The target is a chitin-binding type-2 domain-containing protein from the fruit fly Drosophila willistoni. The site in question spans short strands and loops, where isoleucines and a proline lie among polar and charged residues.

Target sequence: MQQQVLVRLLLYCLCLWLPNVRGQCIDTYEPGCQQNVELGFPQRHCIDPTKYWICHSLGNQAKADLKSCAPNTGFDQDINTCIPWIIWRWQPCVEPPSRPIGWHGCD

Starting design, a helical minibinder of 63 residues: QSLREAFLSMSPDTAREKISRFIAYFKAQGDEEAAEILEEALESGNNEKIAEAFETVLELRQQ

Co-folded model of the target and the binder:
Amino acid sequence: MQQQVLVRLLLYCLCLWLPNVRGQCIDTYEPGCQQNVELGFPQRHCIDPTKYWICHSLGNQAKADLKSCAPNTGFDQDINTCIPWIIWRWQPCVEPPSRPIGWHGCD
Amino acid sequence: QSLREAFLSMSPDTAREKISRFIAYFKAQGDEEAAEILEEALESGNNEKIAEAFETVLELRQQ
């Protein structure tokens, strides 16, 4: 009897927590790489300050690659490079000049 | 886009703050050569010289 109550409580708690994770839209500001100014230009990953996007050409199209900064560095959007973490400061993200084909945004 | 373009697009106050942070960082690391290069550029008041100084310092540290 005590085991059945514990299992029901555990399932109930899991259901209460699951909706809060599901359905959220996360915009990392992945660039669409559709403009020449985006090619080879590193752009901040809006969520993870230790990562950045860089567009590269794949023949007749371009695609964003996700790159990581070296350990103990974070990406600085003002100077477009990874800098030592102890001097890194948060900055507002800058929206990419274009979005990936088929990207719908967070409504 | 290069460091030169980034510094030319900044306000002068933002550029001075960024370089001052790096100067303090290099002094704390004991790298007086990098700190002196950046200090000289900051005193010039020329954003192009500031960007060139950053490029010089970063190249020396990438080796």
């Amino acid at each position: 009897m005590q085991q059945q109550v514990l299992v029901r409580l555990l399932l109930y708690c899991l259901c209460l927590w699951l909706p809060n994770v599901r359905g959220q839209c996360i915009d990392t500001y992945e660039p669409g790489c559709q403009q020449n100014v985006e090619l080879g230009f590193p752009q901040r990953h809006c969520i993870d300050p230790t990562k950045y996007w860089i567009c590269h050409s794949l023949g007749n199209q371009a695609k964003a690659d996700l790159k990581s900064c070296a350990p103990n560095t974070g990406f600085d959007q003002d100077i477009n490079t990874c800098i030592p973490w102890i001097i890194w400061r948060w900055q507002p993200c800058v929206e990419p000049p274009s979005r990936p084909i088929g990207w719908h945004g967070c409504d | 886009q290069s460091l030169r373009e980034a510094f030319l697009s900044m306000s002068p106050d933002t550029a001075r703050e960024k370089i001052s942070r790096f100067i303090a960082y290099f002094k704390a690391q004991g790298d007086e050569e990098a700190a002196e290069i950046l200090e000289e550029a900051l005193e010039s008041g020329n954003n192009e010289k500031i960007a060139e100084a950053f490029e010089t310092v970063l190249e020396l540290r990438q080796q």

Every verdict on binding here was computed from predicted structures, and nothing was measured. Each variant was built on the current lead and compared with it. The first lead was the starting design, which could not be placed reliably on the target.

Variant 1, p.Ala6Arg/p.Glu32Leu, left the modelled interaction about as strong as before. Binder Arg6, on helix 1, lay against target Phe41, Ile79 and Asn80, and hydrogen-bonded to Asn80 and the backbone of Gln77 and Asp78. Binder Leu32, on helix 3, found no lasting partner. Visible contacts thus brought no overall gain, and the starting design remained the current lead.

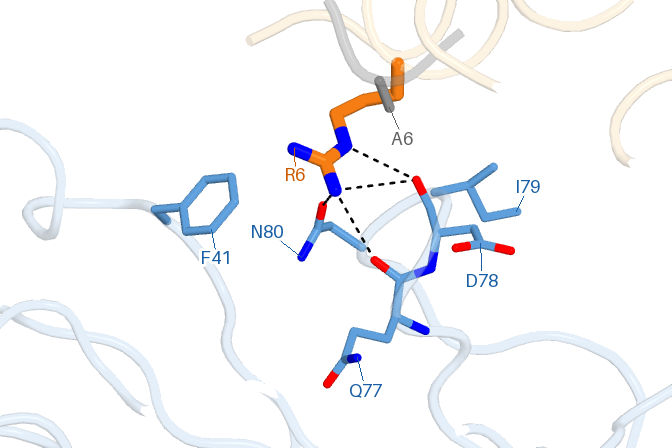
The p.Ala6Arg swap, with the old side chain in gray, the new one in orange, and target Phe41, Gln77, Asp78, Ile79 and Asn80 in blue. These views use one predicted model apiece and draw its polar contacts as dashes; only those that persist from model to model count as bonds in the text.

With variant 2, p.Phe22Met/p.Tyr25Ile, the modelled interface deteriorated. Two aromatic rings on helix 2 gave way to nonaromatic side chains, but neither design had a dependable placement, so contacts could not explain the decline.

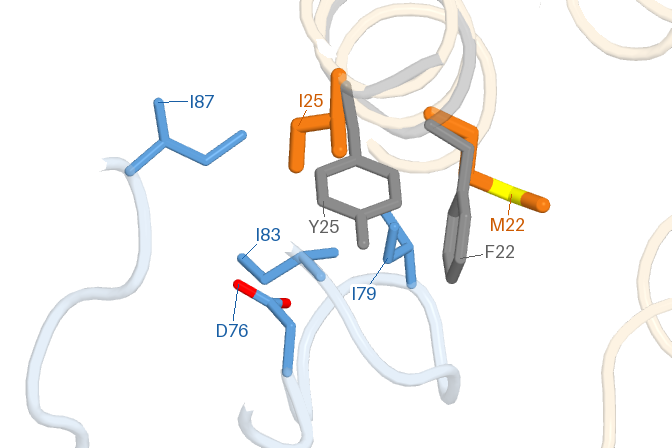
The p.Phe22Met/p.Tyr25Ile swaps near target Asp76, Ile79, Ile83 and Ile87, with the old binder overlaid on the new pose.

Variant 3 carried p.Arg4Lys/p.Phe22Leu, and the modelled interaction got weaker. The helix 1 swap preserved a positive charge, while the helix 2 swap removed a ring. The binder's position stayed uncertain, leaving the cause open.

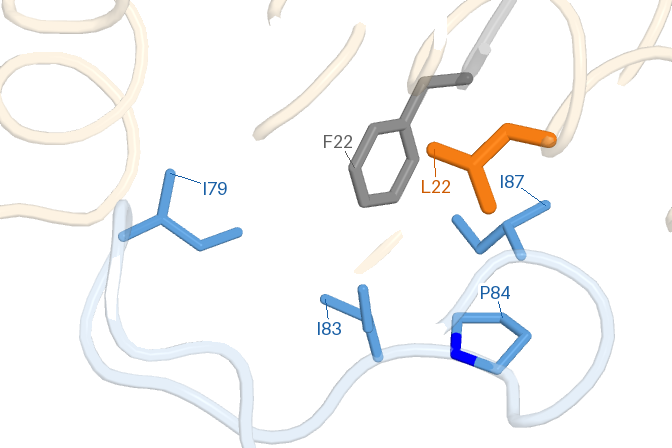
The p.Phe22Leu swap beside target Ile79, Ile83, Pro84 and Ile87.

In variant 4, p.Leu3Ile/p.Arg61Trp, the modelled interface improved greatly. The binder now took a defined position, with Trp61 on helix 4 resting against target Thr73, Ile83 and Pro84. Binder Ile3, on helix 1, only grazed target Ile79 and Thr81. A broad indole ring plausibly suited that largely nonpolar patch better than a charged arginine, although neither swap was tested alone. Both were carried forward in the new lead.

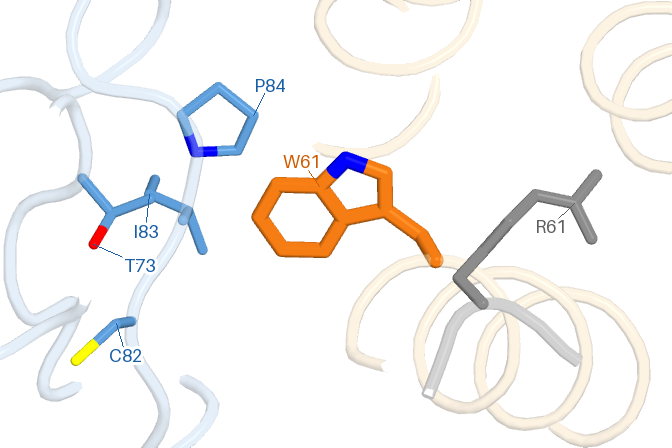
The p.Arg61Trp swap beside target Thr73, Cys82, Ile83 and Pro84.

Variant 5, p.Phe22Leu/p.Tyr25Gln, made the modelled interaction much weaker. In the current lead, Phe22 covered target Ile83, Pro84 and Ile87, while binder Tyr25, a helical turn away, covered target Pro84, Ile86 and Ile87. The smaller leucine and polar glutamine probably could not replace that hydrophobic surface, and the binder lost its defined position.

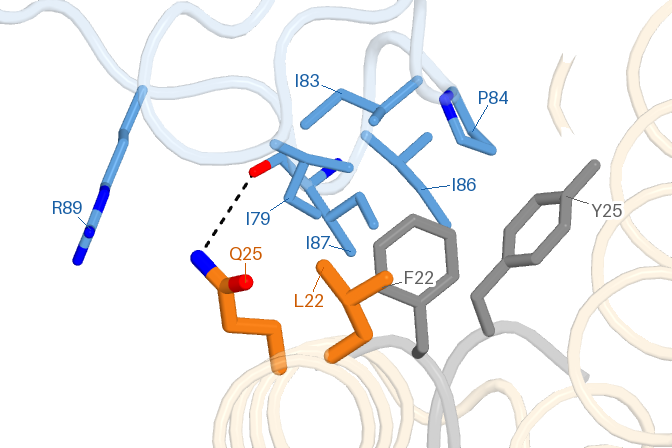
The p.Phe22Leu/p.Tyr25Gln swaps with target Ile79, Ile83, Pro84, Ile86, Ile87 and Arg89.

After p.Phe22Gln/p.Trp61Val in variant 6, the modelled interface deteriorated sharply. The two original rings had converged on target Ile83 and Pro84 from different helices. With an amide and a short branched side chain in their place, no reliable arrangement emerged, suggesting that one or both rings anchored the binder.

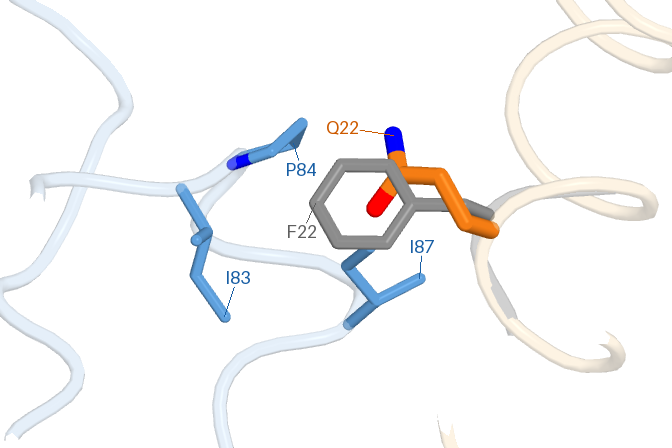
The p.Phe22Gln swap near target Ile83, Pro84 and Ile87, with the variant overlaid on the earlier pose.

Variant 7 introduced p.Ala6Leu/p.Arg21Trp, and the modelled interaction became far weaker. Binder Ala6 had touched target Ile79. Binder Arg21, on helix 2, had lain along target Ile87 and Arg89, despite the neighboring positive charge. Both replacements added nonpolar bulk, yet the placement became uncertain, perhaps because one of them fitted poorly.

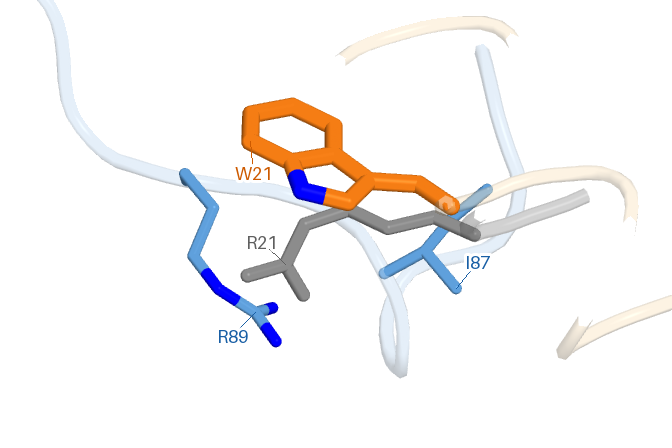
The p.Arg21Trp swap beside target Ile87 and Arg89.

For variant 8, p.Phe54Tyr/p.Trp61Arg, the result was a large deterioration of the modelled interface. Binder Phe54, on helix 4, had contacted target Ile79 and now gained a hydroxyl, while position 61 lost the ring that had covered target Thr73, Ile83 and Pro84. The docking again became unclear. This was consistent with an anchoring role for tryptophan, though the tyrosine may have contributed.

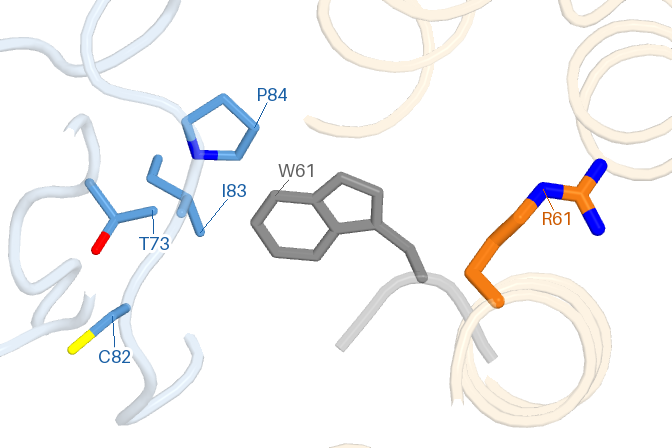
The p.Trp61Arg swap with target Thr73, Cys82, Ile83 and Pro84.

Variant 9 combined p.Ala6Arg/p.Ser11Lys/p.Ala28Ser, and the modelled interaction got stronger. Where Ala6 had reached only target Ile79, Arg6 also met target Phe41, Asp78 and Asn80 and hydrogen-bonded to the backbone of Gln77 and Asp78. Arginine suits such loops because its long stem can pack while its tip donates hydrogen bonds. Binder Lys11 and Ser28 made no persistent contact, and binder Gln1 lost a hydrogen bond to target Asn80. Arg6 was the likeliest contributor, but it was never isolated and had brought no net gain alongside Leu32 in the starting design. All three swaps entered the current lead.

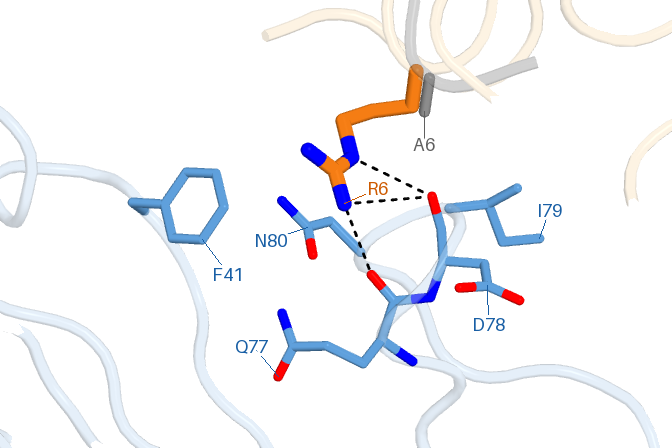
The p.Ala6Arg swap among target Phe41, Gln77, Asp78, Ile79 and Asn80.

With p.Lys18Arg/p.Ser28Asp, variant 10 had a much weaker modelled interaction. Binder Lys18, on helix 2, had formed salt bridges with target Asp76 and Asp78, whereas binder Ser28 had no regular partner. The variant could not be positioned with confidence. Arginine may have fitted the acidic pair poorly despite keeping the charge, or aspartate may have unsettled the helix.

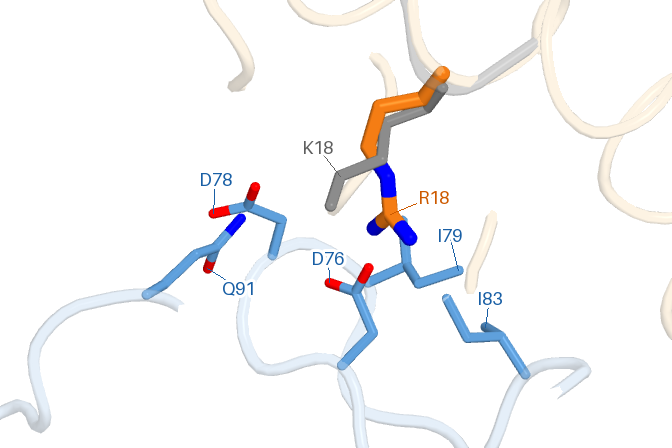
The p.Lys18Arg swap near target Asp76, Asp78, Ile79, Ile83 and Gln91, with the variant overlaid on the earlier pose.

Variant 11, p.Arg4Lys/p.Ser44Thr/p.Phe54Leu, made little difference to the modelled interface. Binder positions 4 and 44 did not engage the target before or after. Leu54 gave up the contact with target Ile79, but binder Phe22 picked up that residue while leaving target Pro84, and binder Ile3 settled against target Thr81. These shifts may have offset one another, and the swaps were not kept.

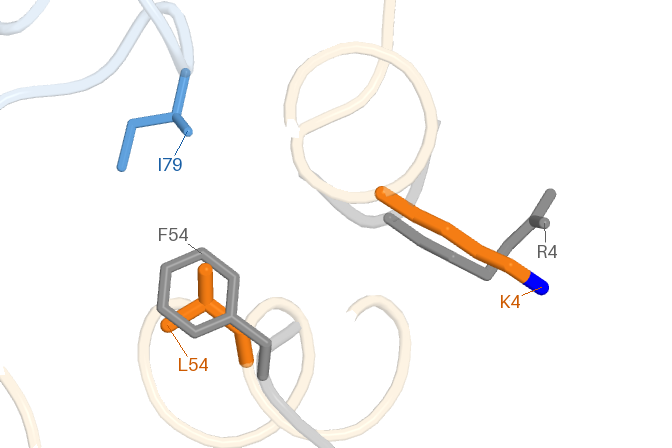
The p.Arg4Lys/p.Phe54Leu swaps, drawn with target Ile79.

In variant 12, p.Asn46Asp/p.Ala51Gly/p.Leu60Ala, the modelled interface deteriorated. None of these residues, old or new, held a contact with the target, although binder Arg6 stopped packing against target Asn80. The contacts explained little. Glycine within helix 4 might have loosened the fold.

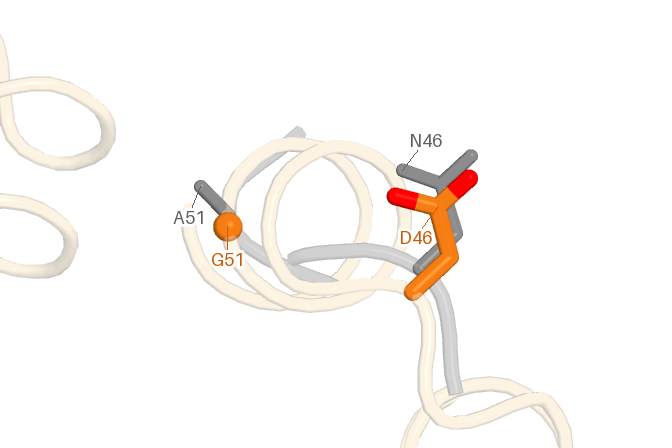
The p.Asn46Asp/p.Ala51Gly swaps, with no target residue near enough to draw.

Variant 13 brought p.Arg21Met/p.Gln62Ser, and the modelled interaction weakened. Binder Met21 still lay against target Ile87 and Arg89, now without the close approach of like charges. On helix 4, however, the shorter Ser62 lost glutamine's hydrogen bond to target Thr81. That loss may have outweighed any electrostatic relief, or arginine may simply have served better at position 21.

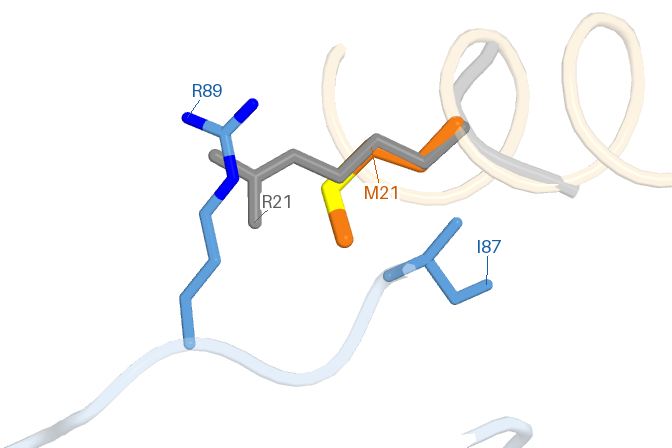
The p.Arg21Met swap beside target Ile87 and Arg89.

With variant 14, p.Gln1Asn/p.Met10Arg/p.Leu58Ile, the modelled interface deteriorated severely. Binder Arg10, in a loop, added a salt bridge to target Asp78, against which methionine had only packed. Binder Ile58 and Ile3 engaged target Ile79 more fully, and binder position 1 still just brushed target Phe41. Yet binder Arg6, Phe22 and Trp61 lost their packing with target Ile79, Pro84 and Thr73, respectively. The new contacts apparently came at the expense of more valuable ones.

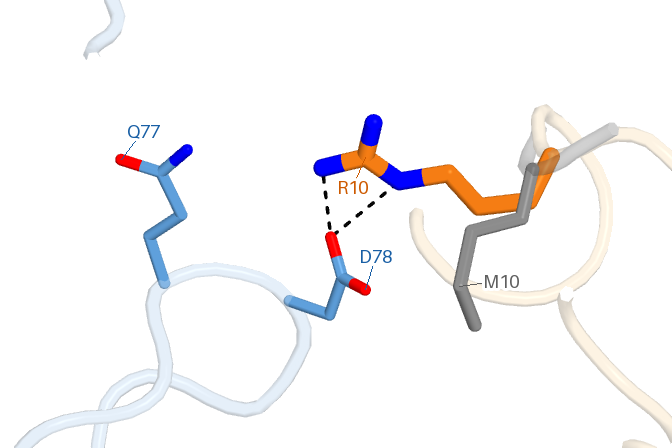
The p.Met10Arg swap near target Gln77 and Asp78, with the old binder overlaid on the new pose.

Variant 15 carried p.Ser9Met/p.Thr14Ala, and the modelled interface improved. Binder position 9 had no lasting contact in either form, and Ala14 lost threonine's faint touch on target Asp78, so contacts did not account for the gain. Methionine and alanine favor helices more than serine and threonine do, and may have steadied helices 1 and 2. This variant became the current lead.

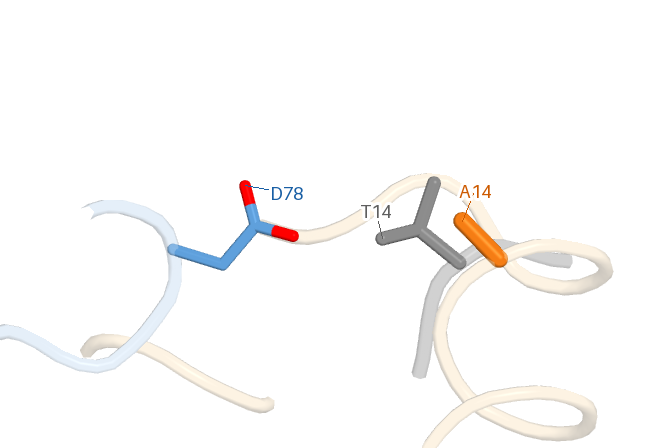
The p.Thr14Ala swap near target Asp78.

After p.Phe7Leu/p.Asn47Asp in variant 16, the modelled interaction stayed essentially level. Either side chain at binder position 7 merely skimmed target Ile79, and binder position 47 had no regular partner, which probably explained the tolerance. The current lead was retained.

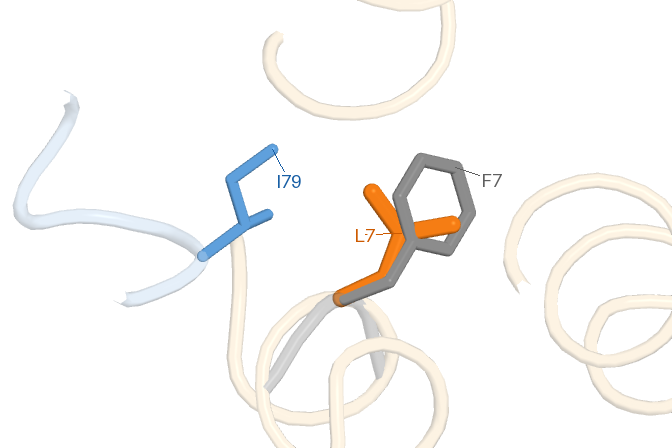
The p.Phe7Leu swap near target Ile79.

Variant 17, p.Arg21Glu/p.Tyr25Asn, left the modelled interaction far weaker. Binder Arg21 had packed against target Ile87 and Arg89 and hydrogen-bonded to the Ile87 backbone, while binder Tyr25 had covered target Pro84, Ile86 and Ile87. Glutamate offered a charge complementary to target Arg89, but no dependable placement remained. Losing the ring, arginine's contacts or both probably cost more than that attraction could repay.

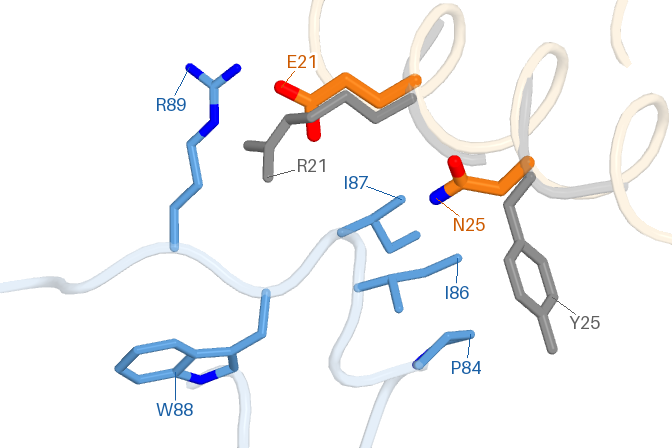
The p.Arg21Glu/p.Tyr25Asn swaps near target Pro84, Ile86, Ile87, Trp88 and Arg89, with the variant overlaid on the earlier pose.

The best design overall was variant 15, carrying p.Leu3Ile/p.Ala6Arg/p.Ser9Met/p.Ser11Lys/p.Thr14Ala/p.Ala28Ser/p.Arg61Trp. Its interface was confidently predicted, and its modelled interaction was far stronger than that of the starting design.

Final sequence: QSIRERFLMMKPDAAREKISRFIAYFKSQGDEEAAEILEEALESGNNEKIAEAFETVLELWQQ

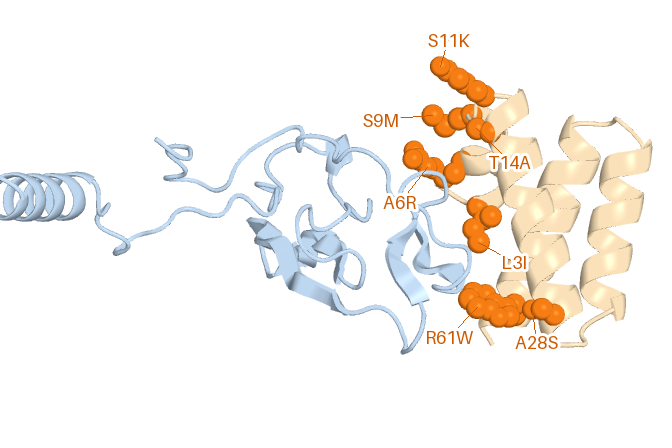
The final complex, with the target in pale blue, the binder in pale orange and side chains that differ from the start as orange spheres.

Against this target, the predictions favored large aromatic side chains over the nonpolar patch of Ile83, Pro84, Ile86 and Ile87, supplied by binder Phe22, Tyr25 and Trp61. Around target Asp76 to Asn80, they favored well-placed positive residues: binder Lys18 bridging both aspartates, and binder Arg6 bonding to the loop backbone. Supporting contacts ran from binder Arg21 to target Ile87, binder Glu17 to target Arg89, binder Gln62 to target Thr81, and binder Met10 to target Asp78. Binder Phe54, against target Ile79, appeared replaceable by leucine, and helix-friendly residues seemed helpful outside the interface.

Because swaps came in groups, these preferences remained inferences. The predictions argued against trading the three central rings for smaller or more polar side chains, replacing binder Lys18 or Arg21 on charge reasoning alone, putting glycine in a helix, and gaining a salt bridge at the cost of established packing.